Designing a nanobody against a Cryptosporangium protein

How does a binder grip a surface where greasy side chains lie among charges of both signs? Covering nonpolar atoms is usually favorable, but a polar group that loses its water needs a partner in return. That is the problem at this site on a putative restriction endonuclease domain-containing protein from Cryptosporangium, and the binder is a nanobody (VHH). The structures and binding effects described here all come from computed predictions, not from measurements.

Target sequence, possibly one domain of the protein: MTAIVGFESLSARPGPFGWTDDMLAEIPEGVRYEIEDGHLIVTPQPIPWHQDAGFIVTAALRENCPRDLIALYECEIRVLNDAGHIVQRRIPDVMVLPRALRERDAERGWIQPNEVPVAAEIVSTGSRVADRITKVGVYAEWGVGLYLRIEREPSVALYEYRLDPVTKTYLTPVEHAEVFETDDPYPIRIELAALR

Starting binder: QVQLQESGGGLVQAGGSLRLSCAASGSSISILNGGWYRQAPGKEREFVAAIETSGITYYADSVKGRFTISRDNAKNTVYLQMNSLKPEDTAVYYCAVRPDEPYSPTYWGQGTQVTVSS

Predicted starting complex, target first:
Amino acid sequence: MTAIVGFESLSARPGPFGWTDDMLAEIPEGVRYEIEDGHLIVTPQPIPWHQDAGFIVTAALRENCPRDLIALYECEIRVLNDAGHIVQRRIPDVMVLPRALRERDAERGWIQPNEVPVAAEIVSTGSRVADRITKVGVYAEWGVGLYLRIEREPSVALYEYRLDPVTKTYLTPVEHAEVFETDDPYPIRIELAALR
Amino acid sequence: QVQLQESGGGLVQAGGSLRLSCAASGSSISILNGGWYRQAPGKEREFVAAIETSGITYYADSVKGRFTISRDNAKNTVYLQMNSLKPEDTAVYYCAVRPDEPYSPTYWGQGTQVTVSS
Repeated sequence: MTAIVGFESLSARPGPFGWTDDMLAEIPEGVRYEIEDGHLIVTPQPIPWHQDAGFIVTAALRENCPRDLIALYECEIRVLNDAGHIVQRRIPDVMVLPRALRERDAERGWIQPNEVPVAAEIVSTGSRVADRITKVGVYAEWGVGLYLRIEREPSVALYEYRLDPVTKTYLTPVEHAEVFETDDPYPIRIELAALR
Repeated sequence: QVQLQESGGGLVQAGGSLRLSCAASGSSISILNGGWYRQAPGKEREFVAAIETSGITYYADSVKGRFTISRDNAKNTVYLQMNSLKPEDTAVYYCAVRPDEPYSPTYWGQGTQVTVSS
């Protein structure tokens, strides 16, 4: 284990003040991270199964995707406070979003929470229960109409979260063990055998 | 602002049916997402059914196959047809709606009592 000195200091500091680009520059190259309510969360490198699952899910979401939508792997969403500092930096494993947003970058503006109709997360082995609960709340708050949580253990399962259009909270999730299939927001089919 | 008028609650024998209505009115009424929620004494309010502006419907597992949500856009009214009622369906039923516009609030009805006798 290599000691990352400035790292622990950074994770303790900004909170609601948020992160500046200069602060981000202090993070070592190659570190994977998200920012949650101003707090830096270091994430592990995904194992090969996780990368394979991400590809399979992205491909499945693209299969019958309407021309005005696109499924993308590991796109970044940033939310800035009034001072222009980063308070959210999130990278869902897979997102479906308007195709026009392919053009977004640091200079044209980041993808915004309310622009993502579908998100999928492939849960890493050893992830905390609190992290899973937190993400469900975040996607509901962002108005993500369909959220797919894919678990590997104890067996491959997909949990379908649908947003209550009236309260903007997720309904009780539906568990799928063999196949997920829906026509909303467009025809989607994910065969879970491919993820085993 | 949106104002809701609920009707159709009451006392019914187990196995019976009721139809709840929720009429929405106001100066900025457009197509509405609508839903029904219920709260039994000593319990938290729970989801029963919802209908999107697109017509897509959602149901709690406990009511699937027995309850049907529908909407009449001309009357701005959301309905809940409740069939095969059980004593455990006894609760105050609340209508709620949300206009299909960004940052619209959720508007809640006052509630109507449904009592299912065994």

Numbering runs sequentially along each chain, with no antibody numbering scheme. The target site comprises R162, L163, D164 and K168 in strands, and P165, V166, T167, L171 and D184 in loops. The starting binder meets it with all three CDR loops and with framework residues Y37, F47 and W108. Each round mutates the parent sequence, meaning the best design so far, and is judged against it.

Round 1. Q: Binder I31, in CDR1, makes no steady contact with the target. Would the binder be predicted to bind better or worse after I31T? A: Far worse, apparently, so the parent sequence stays. The variant cannot be placed reliably on the target. The contacts do not explain why.

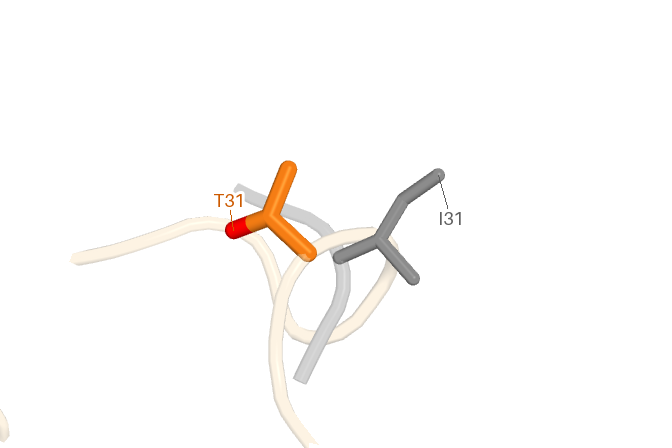
Close-up of I31T, with the old side chain gray, the new one orange and no target residues (blue in the close-ups) near enough to draw. Here and below, any dashes link polar atoms that lie close in one sampled model; the text goes by what most predictions agree on, which may be fewer bonds.

Round 2. Q: Binder R98, in CDR3, hydrogen bonds to the backbone of target V166 and rests against V166 and K168. What happens to predicted affinity when R98G is introduced? A: It falls sharply, and the mutation is dropped. No dependable binding orientation emerges. Glycine has no side chain, so it presumably forfeits both the hydrogen bond and the packing.

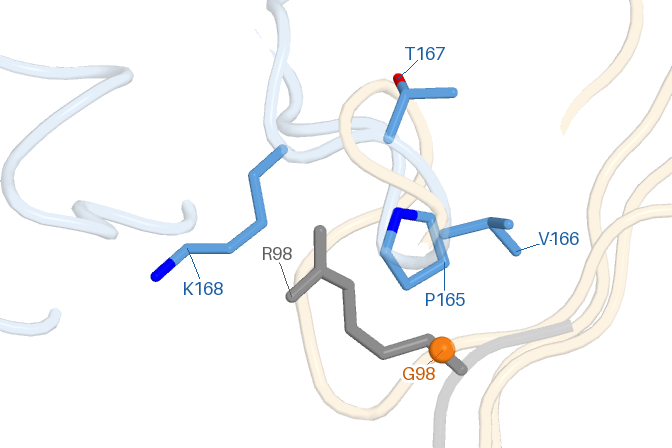
Close-up of R98G with target P165, V166, T167 and K168.

Round 3. Q: R98Q puts a neutral amide in place of the same arginine, which contacts target V166 and K168. Does it compromise modelled binding relative to the parent sequence? A: Yes, severely, and the parent sequence is kept. The variant's placement is uncertain. Glutamine can donate hydrogen bonds, but it may lack the reach to stand in for arginine.

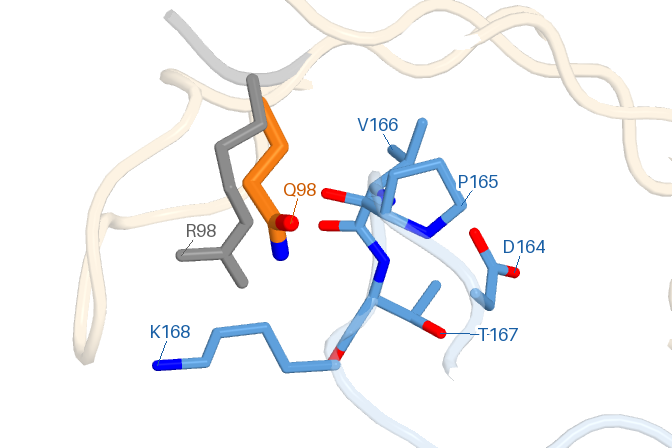
Close-up of R98Q with target residues D164 through K168.

Round 4. Q: Binder N33, in CDR1, lies against target P165. Is N33M expected to strengthen the binder's hold on the target? A: No, predicted binding gets much weaker, and N33 stays. The model finds no convincing complex. Although a nonpolar side chain might seem a good partner for proline, methionine is longer than asparagine and may not fit here.

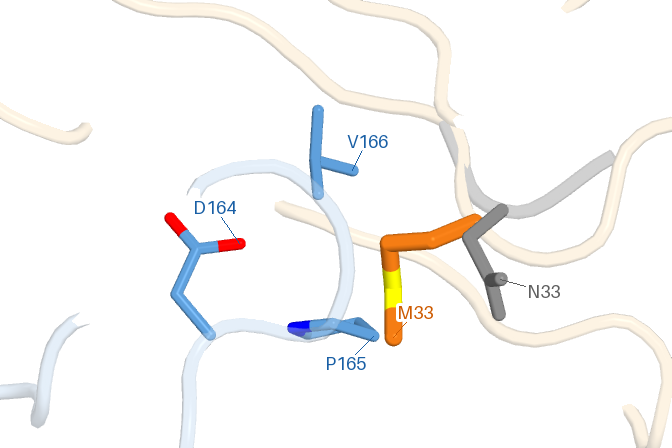
Close-up of N33M with target D164, P165 and V166.

Round 5. Q: Binder E52, in CDR2, touches target P165 and sits near target D184, which is also negative. After E52K, is the binder predicted to bind more or less avidly? A: More avidly, it seems, and this becomes the parent sequence. K52 keeps the contact with P165, and binder Y58 gains a hydrogen bond to D184. Relief of the repulsion between two carboxylates is the likely reason, as no direct salt bridge appears in this model.

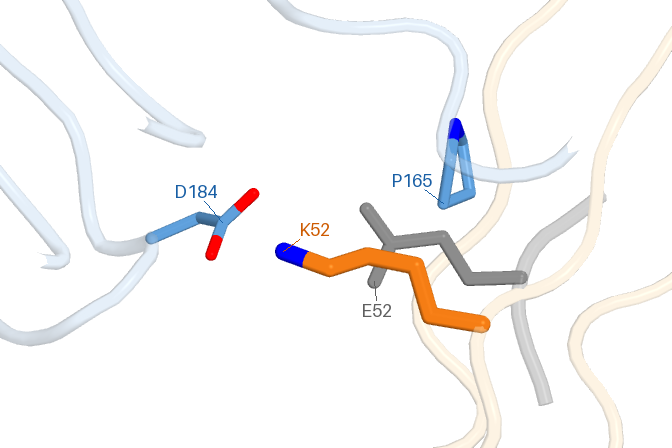
Close-up of E52K with target P165 and D184.

Round 6. Q: Binder R98 still hydrogen bonds to the target V166 backbone and contacts V166 and K168, with its positive charge close to that of K168. Rank R98L against the parent sequence: which is predicted to bind more strongly? A: The parent sequence, by a wide margin, so it stays. The variant has no well-defined position on the target. Leucine removes the like-charge pairing, but that probably cannot repay the loss of arginine's length and polar tip.

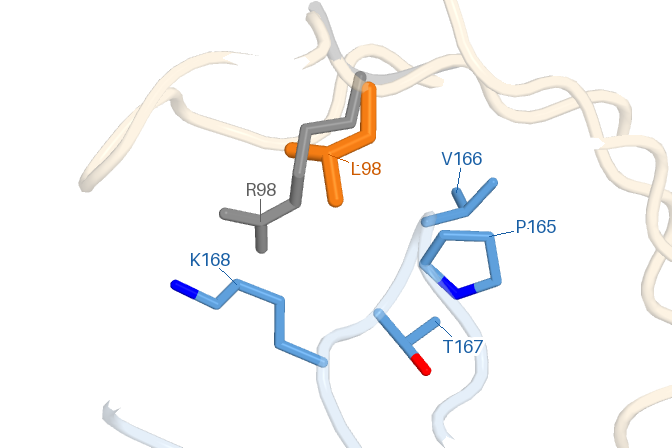
Close-up of R98L with target P165, V166, T167 and K168.

Round 7. Q: Binder I31 has no steady target contact, while in CDR2, A50 touches target P165 and I56 touches target D184. Would predicted binding be better or worse after I31T, A50L and I56V together? A: Better, and all three are carried forward. L50 reaches target D164 as well as P165, V56 stays against D184, and T31 remains uninvolved. Binder Y58 gains a hydrogen bond to target R162 but leaves P165, and binder F47 leaves D164. Leucine may fill space that alanine leaves open, though no single mutation can be credited. I31T fares very badly alone in round 1, so its effect seems to depend on the surrounding sequence.

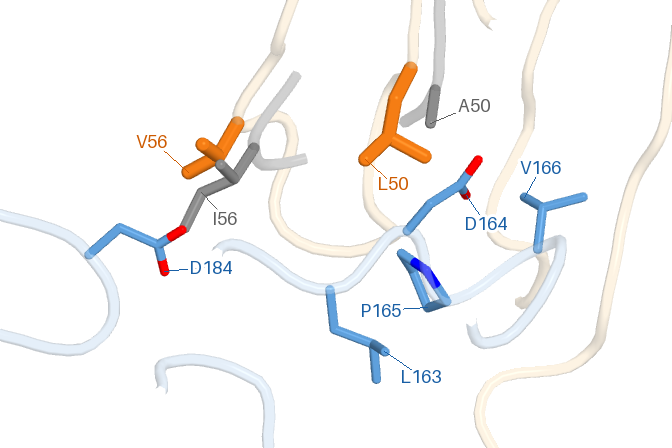
Close-up of A50L and I56V with target L163, D164, P165, V166 and D184.

Round 8. Q: Binder G34, in CDR1, only grazes target V166. What happens to computed affinity when G34T is introduced? A: It drops steeply, and the mutation is discarded. The binder shifts on the target, T34 finds no steady contact, and binder L50 loses touch with target D164. Threonine branches right beside the backbone, which may disturb the local shape of the binder.

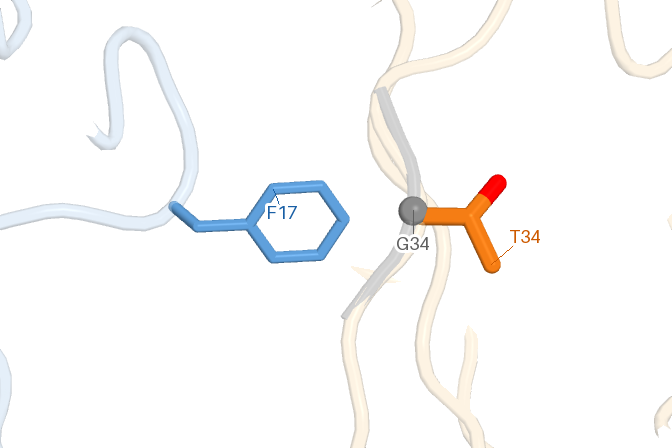
Close-up of G34T with target F17.

Round 9. Q: In the current parent sequence, binder R98 leans on target V166 and K168, near the lysine's positive charge, but shows no hydrogen bond. Does R98Q compromise predicted binding in this setting? A: Yes, heavily, so R98 is retained. The variant cannot be docked with any certainty. With no hydrogen bond to lose in this model, the result suggests that arginine's long reach across the target matters too.

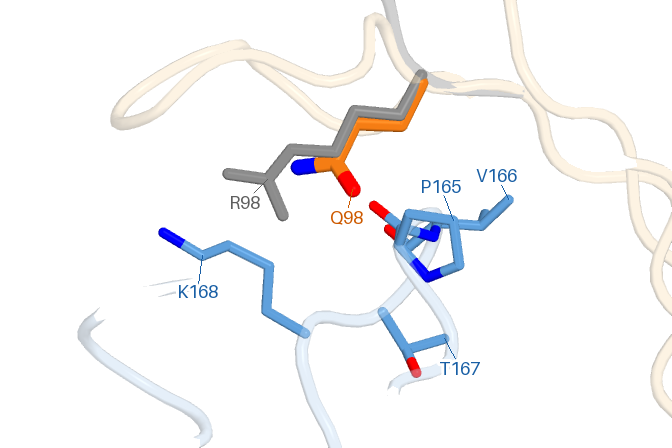
Close-up of R98Q with target P165, V166, T167 and K168.

Round 10. Q: Binder Y58, in CDR2, hydrogen bonds to target R162 and D184 and lies against R162 and L171. Does Y58F strengthen the modelled hold on the target? A: No, predicted binding gets weaker, and the parent sequence stands. The binder adopts a different pose, with F58 against target A12, R13, P14 and M23. Phenylalanine lacks only tyrosine's hydroxyl, so that group's hydrogen bonds probably help fix the binder at its original site.

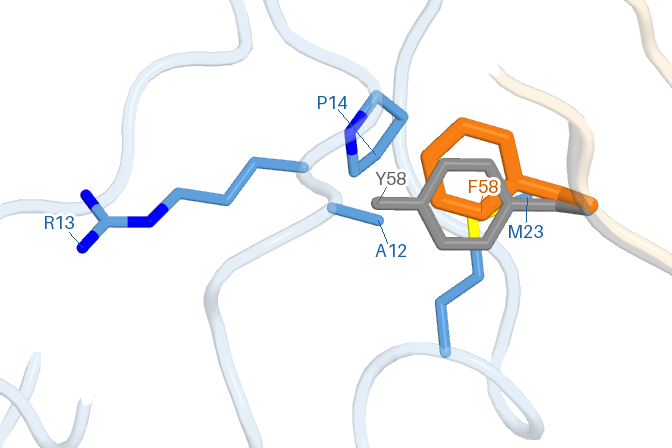
Close-up of Y58F with target A12, R13, P14 and M23.

Round 11. Q: Binder Y58 contacts target R162, L171 and D184, while A96 and V97, at the base of CDR3, just brush target V166. After Y58F, A96P and V97P, is the binder expected to bind more or less avidly? A: Far less avidly, it seems, and none is kept. No trustworthy pose results. Besides the missing hydroxyl, consecutive prolines restrict the backbone and could misdirect CDR3, though their separate effects are unknown.

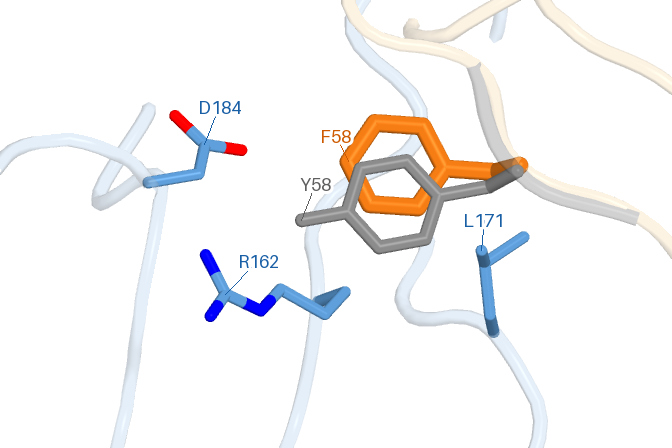
Close-up of Y58F with target R162, L171 and D184.

Round 12. Q: Binder R98 extends along target V166 and K168. Rank R98V against the parent sequence: which binds more strongly in the prediction? A: The parent sequence, by far, and it remains in place. The model cannot settle on where the variant sits. Short, branched valine probably cannot span the surface that arginine covers, a shortfall shared by glycine, glutamine and leucine.

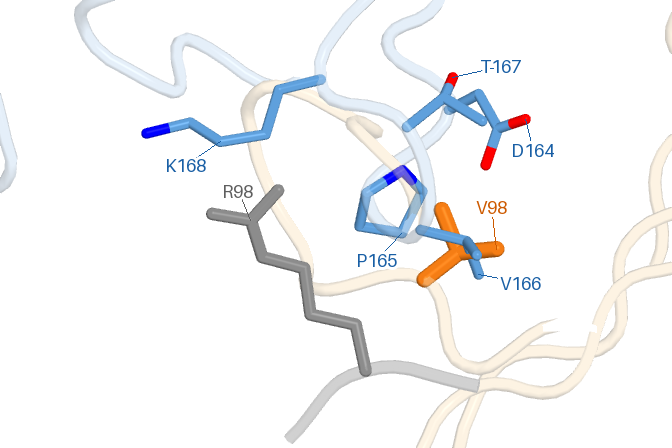
Close-up of R98V with target residues D164 through K168.

Round 13. Q: Binder G34 sits at the edge of contact with target V166. Would modelled binding be better or worse after G34D? A: Much worse, apparently, so the mutation is set aside. No credible bound arrangement appears. A carboxylate near nonpolar valine may lose water without gaining a partner, or it may upset the binder's own structure.

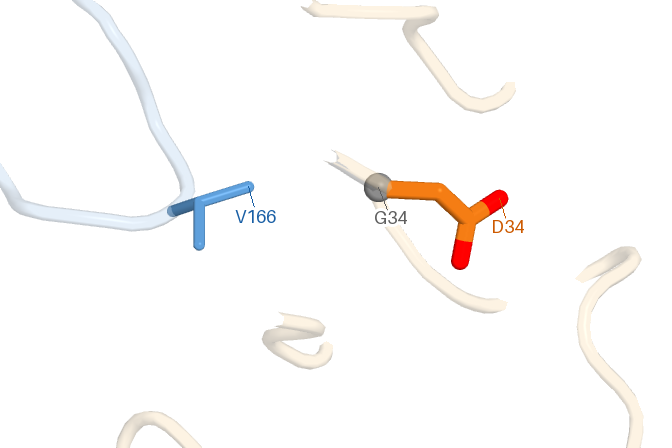
Close-up of G34D with target V166.

Round 14. Q: Binder Y58 lies on target R162 and L171 and hydrogen bonds to R162 and D184. What happens to predicted affinity when Y58E is introduced? A: It falls a long way, and Y58 stays. The variant's orientation is unresolved. Glutamate could in principle pair with R162, but it gives up both ring and hydroxyl and probably brings negative charge close to D184.

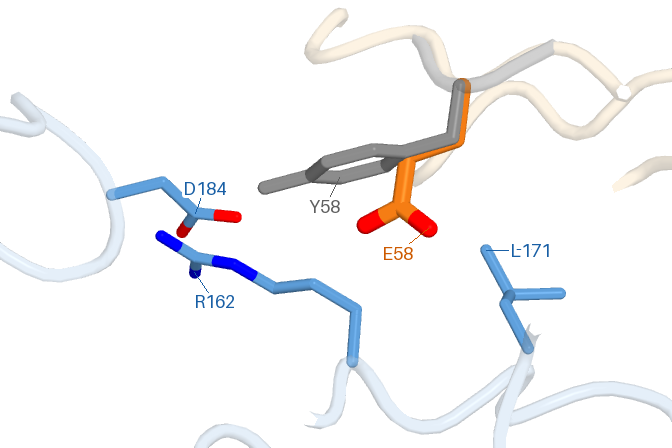
Close-up of Y58E with target R162, L171 and D184.

Round 15. Q: Binder G34 and G35, in CDR1, each make only glancing contact with target V166. Do G34T and G35Q together compromise predicted binding? A: Yes, greatly, and both are dropped. The variant has no reliable placement. G34T is already very unfavorable alone, so this says little about G35Q except that it provides no rescue.

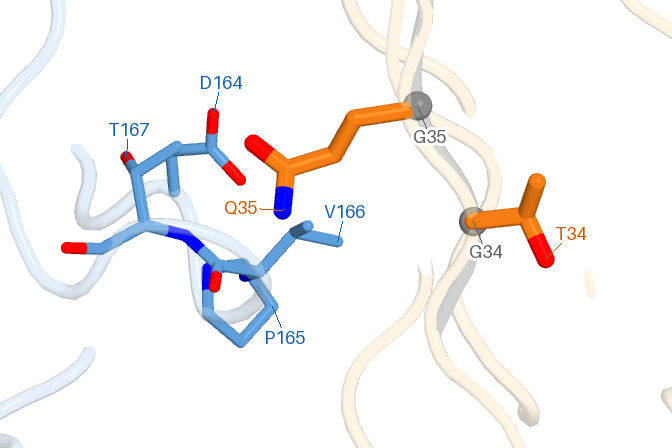
Close-up of G34T and G35Q with target D164, P165, V166 and T167.

Round 16. Q: Binder N33 touches target P165, binder L50 touches target D164 and P165, and P102 in CDR3 skims target N114. Are N33I, L50N and P102S together predicted to strengthen the binder's hold? A: No, modelled binding gets far weaker, and the parent sequence is unchanged. No firm model of the complex emerges. Altering two residues that cradle P165 may spoil the fit, and serine may loosen CDR3, but the causes cannot be separated.

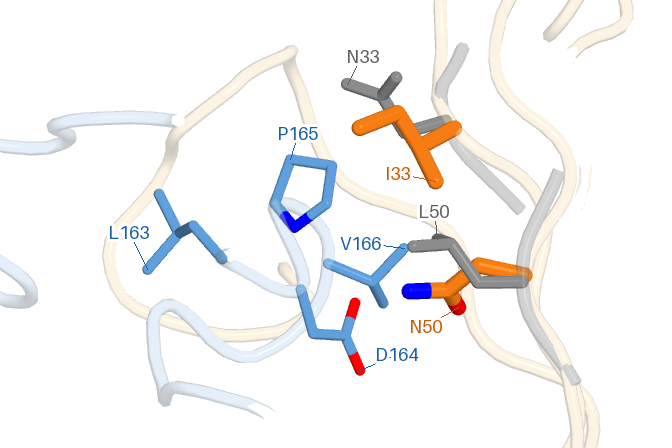
Close-up of N33I and L50N with target L163, D164, P165 and V166.

Round 17. Q: Binder G34 in CDR1 and V97 in CDR3 both lie at the fringe of target V166. After G34Y and V97T, is the binder predicted to bind more or less avidly? A: More avidly, it seems, and both are kept. Y34 and T97 still only graze V166, and binder L50 loses its contact with target D164, so the contacts do not explain the gain. Neither mutation can be credited alone. Since tyrosine is accommodated here, bulk by itself is unlikely to explain the results with threonine and aspartate at position 34.

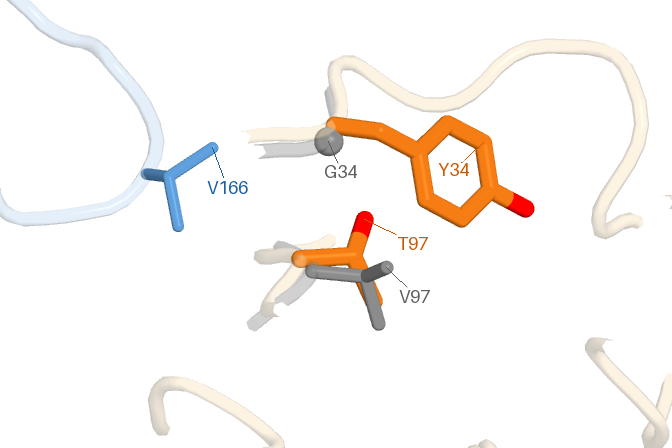
Close-up of G34Y and V97T with target V166.

The round 17 design is the best overall. It carries I31T, G34Y, A50L, E52K, I56V and V97T, and is predicted to bind far better than the starting binder, with a confidently modelled interface.

Final binder: QVQLQESGGGLVQAGGSLRLSCAASGSSISTLNYGWYRQAPGKEREFVALIKTSGVTYYADSVKGRFTISRDNAKNTVYLQMNSLKPEDTAVYYCATRPDEPYSPTYWGQGTQVTVSS

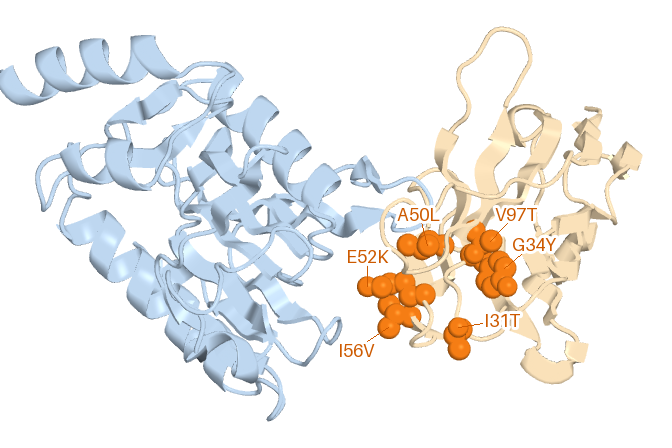
The whole final complex, with the target pale blue, the binder pale orange and the side chains that differ from the start shown as orange spheres.

What, then, does this target want from a binder? The predictions favor a close fit around the target stretch from D164 to K168. In the final model, binder N33 and L50 lie against P165. Binder R98 covers V166 and K168 and hydrogen bonds to the backbone of P165 and V166, while binder T106 also bonds to the V166 backbone. From the framework, Y37 hydrogen bonds to target D164 and contacts V166 and T167, W108 rests on T167, and F47 rests on L171. T106 and these framework residues are never varied, so their importance is inferred from structure alone.

Around target D184, the predictions favor a positive side chain at binder position 52, where lysine forms a salt bridge in the final model, with V56 alongside. At position 58 they favor tyrosine, whose ring meets target R162 and L171 and whose hydroxyl can link R162 and D184.

They disfavor acidic binder residues near target D184, loss of the Y58 hydroxyl, and every shorter replacement tried for R98, despite its like-charged neighbor on the target. They also disfavor methionine at binder position 33 and threonine or aspartate at 34. Positions with little or no target contact, such as 31 and 34, can still change predicted binding greatly, so mutations there are best judged within the full sequence that carries them.